# Side-chain changes in a nanobody against a DUF4873 domain

The site on this DUF4873 domain-containing protein from an Actinomycetes bacterium posed a problem of mixed chemistry. Its strands placed valines and a proline among charged and polar side chains, so a binder had to cover nonpolar surface while accommodating groups that are costly to strip of water. All structures and binding effects described here came from computation rather than measurement.

Target sequence: MSSYVGPAQLVLPDHTCEVEVNLHEFVDLTDALQSHWRGVVMNASFEPAEVVEVHIRIPGRGEAPASLAARRLVGNGLPPFRAS

Starting nanobody: QVQLQESGGGLVQPGGSLRLSCSASGSISSFNSMGWYRQALGKQRELVANISSSGLTYYIDSVKGRFTISRDNAKNMVYLQMNSLKPEDTAVYFCNAFDVRFSENDRRYNYWGQGTQVTVSS

Backbone model:
């Protein structure tokens, strides 16, 4: 199972936040269409009470869309540290 | 429950354009993520473009500037305008609707269409 711990950018419609994240890929071996990724924002001062749509950008790697609530991230398909 | 149906695929010459449509059988206004994925022969399905319920868009690098995703919540439609098509864009294109309910232990709702073939060849 692939993972990433380190710096990232939370990209919002009107601004970008610098954060530290801990992300994990979940590969579904029986149904590839259900593969996803999850994570947490470890040290952010930004903790939205409602779900916010963001992009997670990993320096030098990639970017992926995600849903964020409080400190929890969930995305569909490939994680941003494996996105092309 | 949502059912998705793609249309608009076909055969086109390099440099051509196609517009893909995705019709949903239920309301998509509450879905945080709608998008297009593609799967070329022998490859894994990859995200192409995504649009959030607030209109935040995402594109993979290989399609930036050529593809445009849009969303019409009132009509329950998602579109992918594909311009300057290349042979490398040949794939089956799938519509996706994705939502996470964090209050339900991060339950994922993940719906896929059956796909529409796009072939870019001379």
């Amino acid at each position: 199972m692939s993972s990433y711990v380190g710096p990232a950018q939370l990209v919002l419609p009107d601004h970008t936040c610098e954060v530290e994240v801990n992300l994990h890929e979940f590969v579904d071996l029986t149904d590839a269409l259900q593969s996803h990724w999850r994570g947490v924002v470890m040290n952010a001062s930004f903790e939205p009470a409602e779900v916010v749509e963001v992009h997670i950008r990993i320096p030098g790697r990639g970017e992926a869309p995600a849903s964020l609530a409080a400190r929890r991230l969930v995305g569909n398909g490939l994680p941003p540290f494996r996105a092309s | 429950q949502v059912q998705l149906q793609e249309s608009g695929g076909g055969l086109v010459q390099p440099g051509g354009s196609l517009r893909l449509s995705c019709s949903a059988s239920g309301s998509i206004s509450s879905f945080n993520s709608m998008g297009w994925y593609r799967q070329a022969l022998g490859k894994q399905r990859e995200l192409v473009a995504n649009i959030s319920s607030s209109g935040l868009t995402y594109y993979i690098d290989s399609v930036k500037g050529r593809f445009t995703i849009s969303r019409d919540n009132a009509k329950n439609m998602v579109y992918l305008q594909m311009n300057s098509l290349k042979p490398e864009d040949t794939a089956v294109y799938f519509c996706n609707a994705f939502d996470v309910r964090f209050s339900e232990n991060d339950r994922r709702y993940n719906y896929w269409g059956q796909g529409t073939q796009v072939t870019v060849s001379s």

Numbering runs sequentially along each chain, without an antibody scheme. Each variant changed the template, the best nanobody up to that point, and was compared with it.

## Y58→R/F98→L

The binder's Y58, in CDR2, lay against target H55, E63 and P65 and hydrogen-bonded to the E63 backbone; its F98, in CDR3, covered target V74, G75 and N76. Replacing both shifted predicted binding very unfavorably. No reliable pose emerged, perhaps because two broad packing faces were lost together.

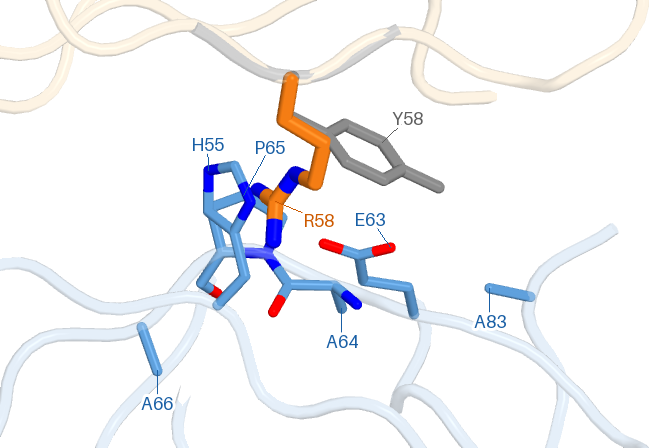
Y58→R overlaid on the template's pose near target H55, E63 and P65, with the old side chain gray, the new orange and the target blue. Dashes in these pictures mark polar contacts in a single prediction; the description keeps to bonds found in a majority of the models.

## L56→S/N110→Q

Binder L56 contacted target V54 and H55, while binder N110 hydrogen-bonded to target N76 and the L33 backbone. The changes severely compromised predicted affinity, leaving the placement uncertain. Serine offers little nonpolar surface, and glutamine may have overreached asparagine's partners.

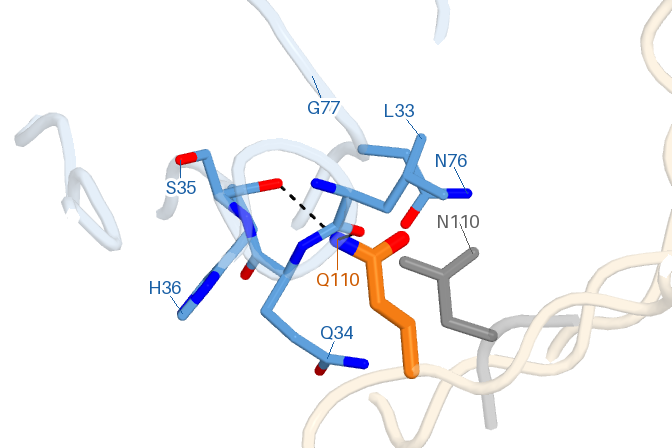
N110→Q beside target L33, Q34 and N76.

## S53→K/V100→W

Binder S53 had no persistent contact, and binder V100 touched target V74. This variant was predicted to bind far less strongly than the template. K53 remained unengaged, whereas W100 reached target H36 and R38 as well as V74. However, the binder lost its bonds from D106 to target R38 and from R108 to target H36, suggesting that the indole crowded its neighbors.

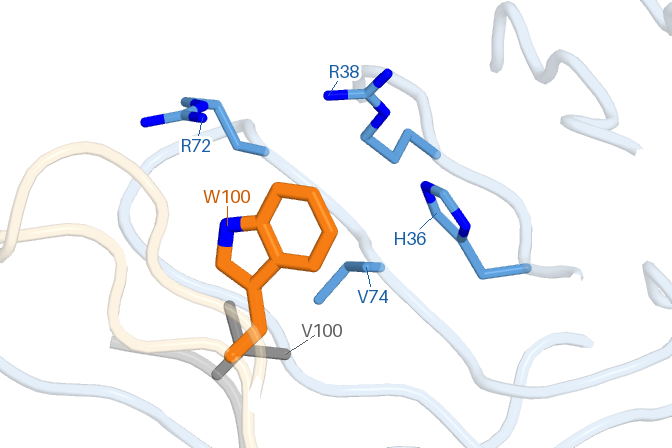
V100→W among target H36, R38 and V74.

## S52→R/L56→K

In CDR2, S52 rested on target E53, and L56 on target V54 and H55. Introducing two positive charges moved modelled binding sharply in the unfavorable direction. Without a dependable pose, no salt bridge could be established; the long side chains may simply have lacked room.

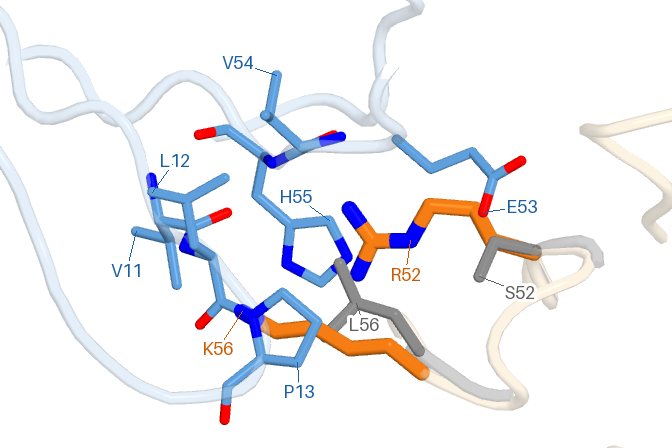
S52→R/L56→K overlaid on the template's pose near target E53, V54 and H55.

## S52→H/D106→Q

Binder S52 adjoined target E53, while D106 in CDR3 formed salt bridges with target R38 and R72 and a backbone hydrogen bond to R38. The pair greatly reduced computed affinity and gave no trustworthy structure. Added bulk at 52 or an amide replacing the charge at 106 could have been responsible.

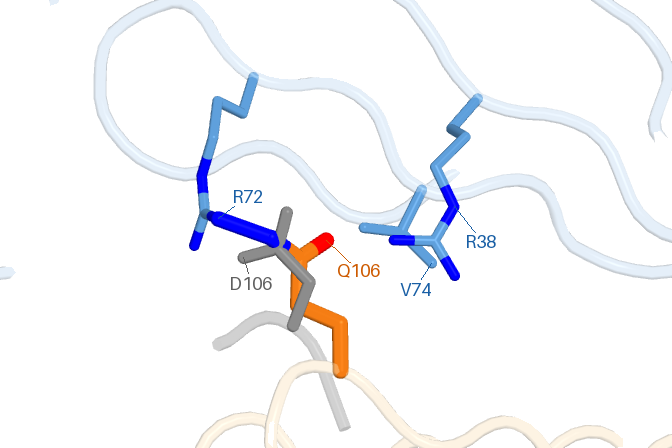
D106→Q near target R38, R72 and V74.

## N50→D/F98→D

Binder N50 sat on target P65, and binder F98 on target V74 through N76. The double aspartate variant was expected to bind much more weakly, and its position was unresolved. Burying carboxylates against largely nonpolar surface was probably costly.

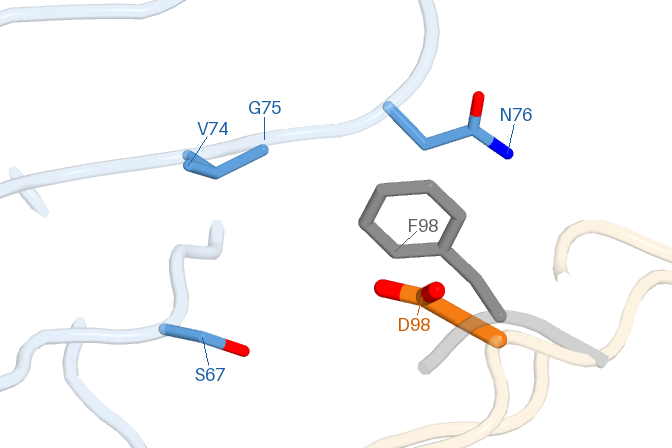
F98→D overlaid on the template's pose near target V74, G75 and N76.

## Y58→W/F102→L

Binder Y58 spanned target H55, E63 and P65, while F102 in CDR3 nestled among target V51, S67, L68, A69, R72 and V74. These changes turned predicted binding markedly for the worse. W58 retained H55 and hydrogen-bonded to E63 but lost P65; L102 reached only A69. Both apparently fitted their surfaces less completely.

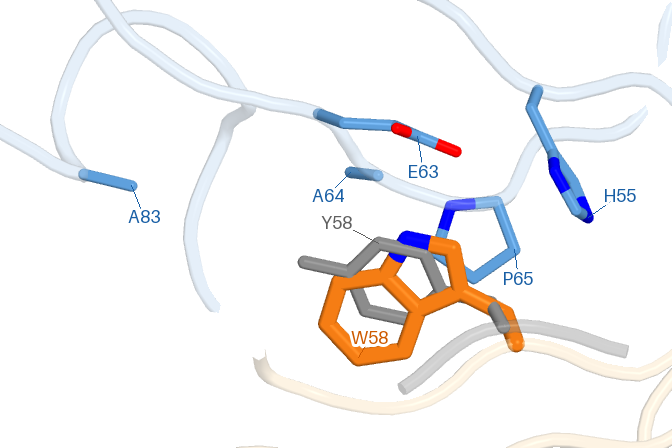
Y58→W beside target H55, E63 and P65.

## F102→G/N110→T

Binder F102 filled the patch around target A69, and binder N110 linked target L33, Q34 and N76. Shortening both heavily compromised modelled affinity, with no credible pose. Glycine presumably left the patch uncovered, and threonine may have fallen short of the hydrogen-bond partners.

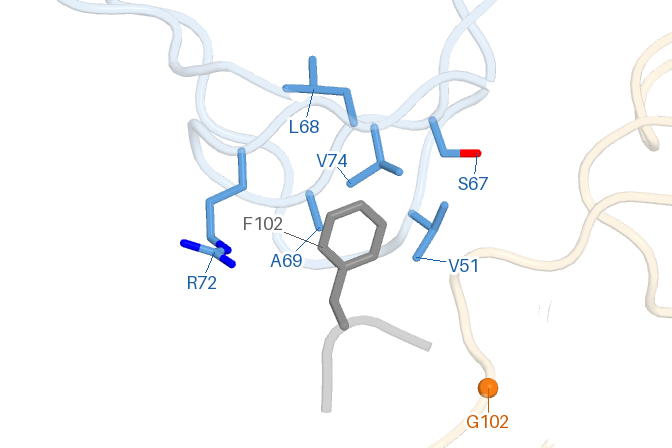
F102→G overlaid on the template's pose near target V51, A69 and V74.

## N96→G/R108→K

In CDR3, N96 hydrogen-bonded to target N76. Binder R108 bonded to target H36 and the Q34 backbone and touched V74, close to the like-charged target R38. Predicted binding was far weaker than the template's, and the geometry was uncertain. Plausibly, the variant sacrificed hydrogen bonds while retaining the repulsion.

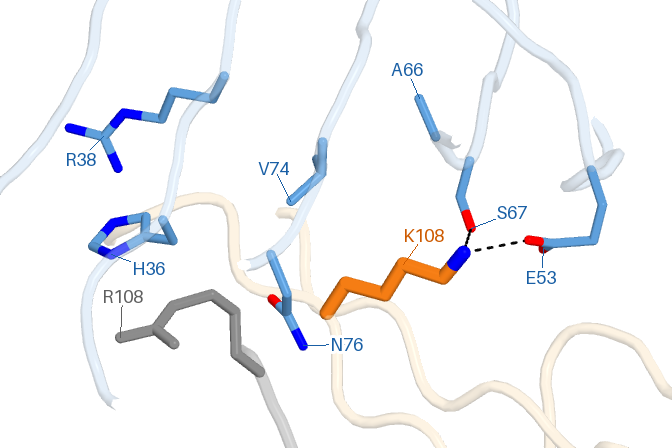
R108→K near target H36, R38 and V74.

## Y58→S/F102→V

The binder's Y58 and F102 covered the regions around target P65 and A69, respectively. Exchanging them for smaller residues shifted computed binding steeply downward. No convincing arrangement was found, consistent with neither replacement matching a ring's coverage.

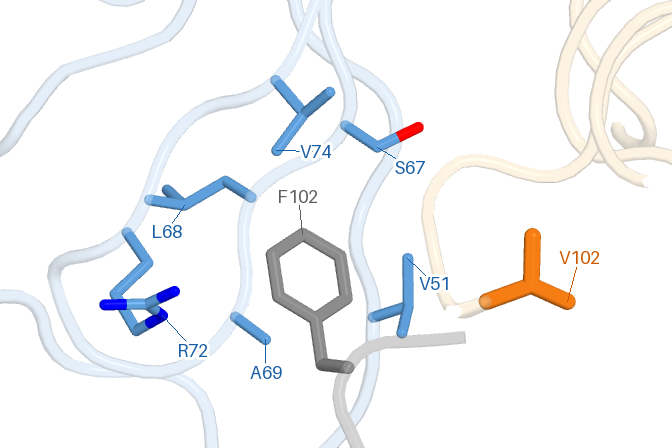
F102→V overlaid on the template's pose near target V51, A69 and V74.

## F102→Y/R108→L

Binder F102 lay between target V51 and V74, while binder R108 engaged target Q34 and H36. The changes cut predicted affinity drastically and yielded no reliable complex. A hydroxyl may have been hard to accommodate at 102, although this pair alone could not separate that from the loss of arginine.

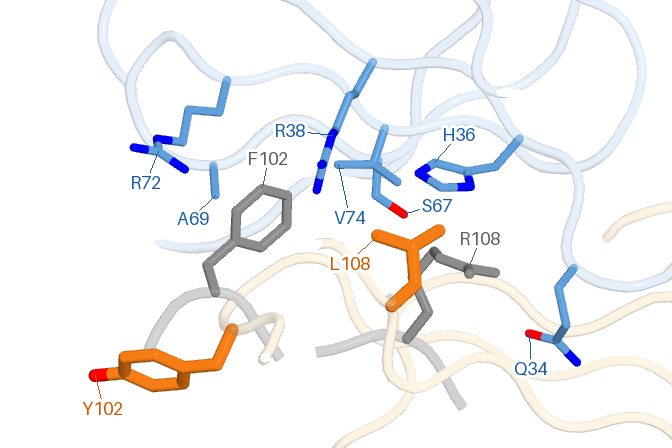
F102→Y/R108→L near target H36, R38, A69 and V74.

## T57→S/D106→S

Binder T57 only grazed target H55, whereas binder D106 paired with target R38 and R72. This variant was modelled as binding much less strongly, without a settled pose. Serine at 106 would have surrendered the salt bridges while offering little packing in return.

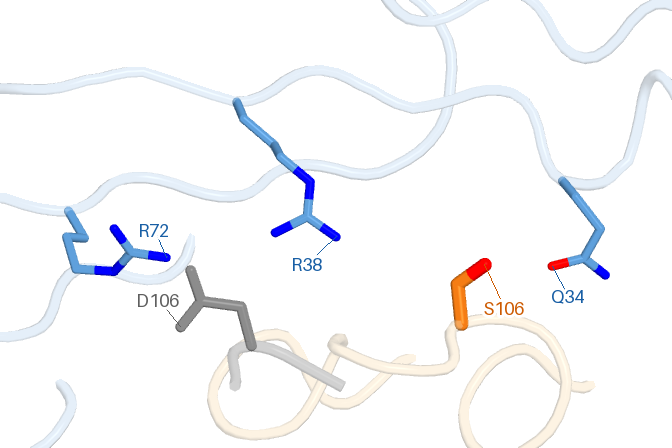
D106→S overlaid on the template's pose near target R38 and R72.

## N50→L/F98→Y

Binder N50 met target P65, and binder F98 lay across target V74, G75 and N76. Together the changes displaced predicted binding far in the unfavorable direction. The pose was doubtful, so contacts could not show whether the leucine or the added hydroxyl was at fault.

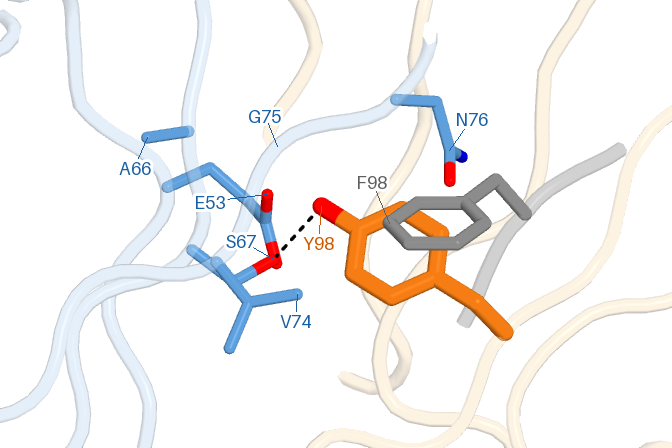
F98→Y beside target V74, G75 and N76.

## S52→G/Y58→F

Binder S52 contacted target E53, and binder Y58 combined ring packing with a hydrogen bond to the target's E63 backbone. The changes boosted predicted affinity, and this variant became the template. G52 scarcely reached E53, while F58 gave up the hydrogen bond but added target A64 to H55, E63 and P65. The ring may have seated more fully, or glycine may have relaxed the loop; their contributions were not separated.

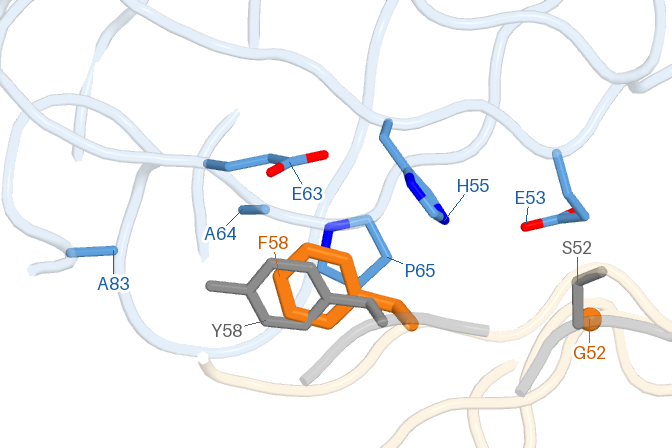
S52→G/Y58→F near target E53, H55, E63, A64 and P65.

## F58→Y/R107→K

Binder F58 now covered target H55 and E63 through P65, while binder R107 had no lasting contact. The variant was predicted to bind far less strongly and lacked a dependable pose. Because the starting design had accommodated Y58, the contacts did not explain so large a loss.

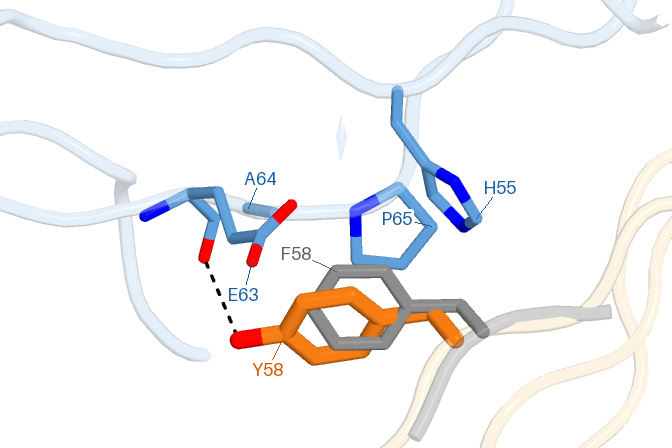
F58→Y beside target H55, E63, A64 and P65.

## S53→R/D106→N

In this template, binder S53 brushed target E53, and binder D106 held a salt bridge to target R72 and a backbone hydrogen bond to target R38. The changes shifted modelled binding unfavorably. R53 remained marginal and N106 made no stable contact, although binder N110 gained a backbone hydrogen bond to target Q34. Losing the interactions at 106 without local replacement probably contributed.

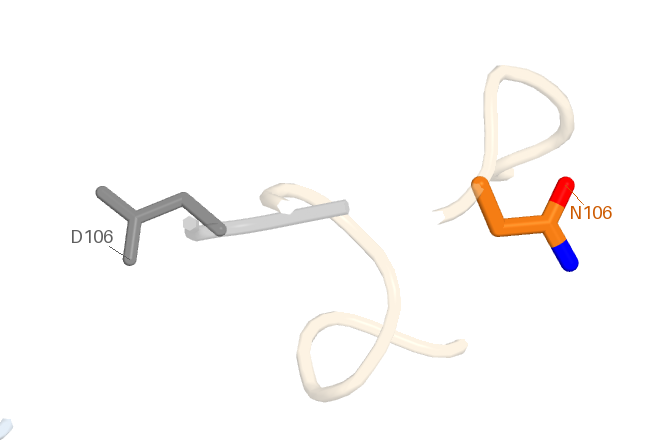
D106→N, with the template overlaid on the variant's pose and no target residue close enough to draw.

## F58→L/F102→W

The binder's F58 rested on the target's P65 region, and its F102 on the A69 patch. The substitutions strongly compromised expected affinity. L58 kept the same partners, but W102 lost target S67 and L68, and binder T57 lost its backbone hydrogen bond to target H55. New hydrogen bonds from binder S53 to target E53, and contact between binder V100 and target S67, evidently did not compensate for what may have been a poorer fit.

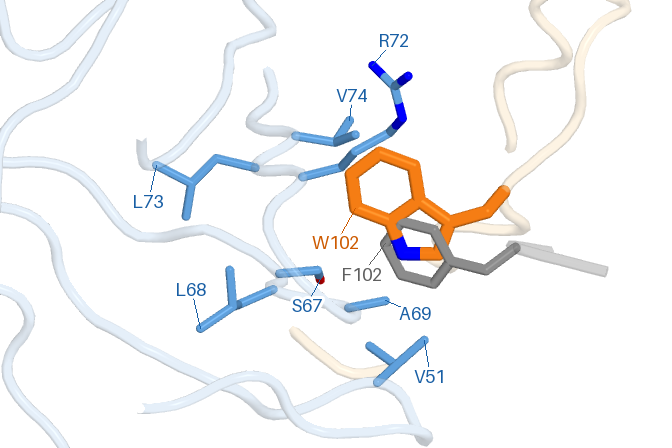
F102→W among target V51, S67, L68, A69, R72 and V74.

## D106→L/R108→L

Binder D106 bonded to target R38 and R72, while binder R108 leaned on target H36 near the positive R38. This variant was predicted to bind more strongly than the template and replaced it. L106 packed against target R38 and V74, and L108 kept H36 without the repulsion. Binder S103 and N110 gained backbone hydrogen bonds to target R72 and Q34, respectively. Nonpolar packing apparently could replace a salt bridge where polar substitutes had not, though neither leucine was tested alone. The presence of L108 here also cast suspicion on Y102 in the earlier pairing.

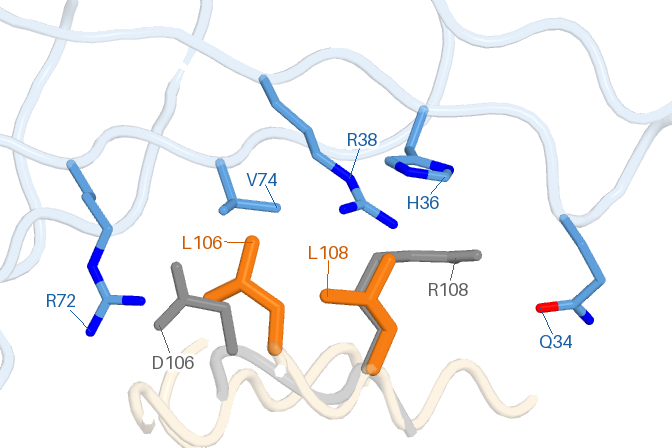
D106→L/R108→L near target H36, R38, R72 and V74.

## The resulting design and the demands of the site

The best design carried S52→G/Y58→F/D106→L/R108→L. It was predicted to bind far better than the starting nanobody, with a confidently modelled interface.

Final sequence: QVQLQESGGGLVQPGGSLRLSCSASGSISSFNSMGWYRQALGKQRELVANIGSSGLTFYIDSVKGRFTISRDNAKNMVYLQMNSLKPEDTAVYFCNAFDVRFSENLRLYNYWGQGTQVTVSS

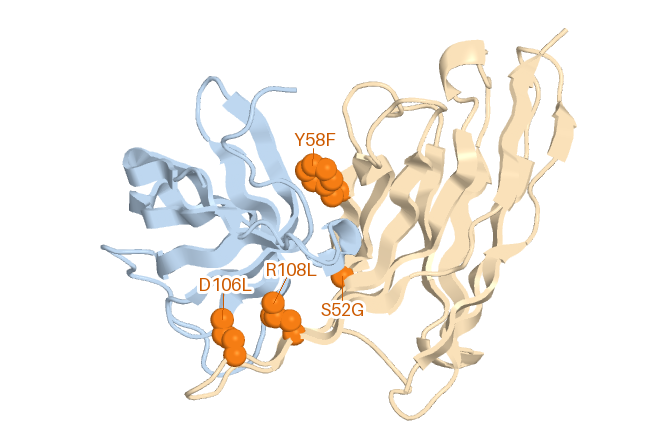
The whole final complex, with the target pale blue, the binder pale orange and the changed side chains as orange spheres.

The predictions favored phenylalanine at three binder positions: 58 over target H55 and P65, 98 over target V74 through N76, and 102 in the patch around target A69. Around these they favored small residues at 52 and 100, leucine at 56, and paired leucines at 106 and 108 against target R38, V74 and H36. Polar support came from binder Y37, N96 and N110 bonding to target N76, and from N110 and W112 bonding to the target's L33 backbone.

They disfavored resizing or hydroxylating the phenylalanines, adding charge in CDR2, placing neutral polar residues at 106, and altering the asparagines at 50, 96 and 110. Since every change was made with a partner, these preferences remain inferences from pairs.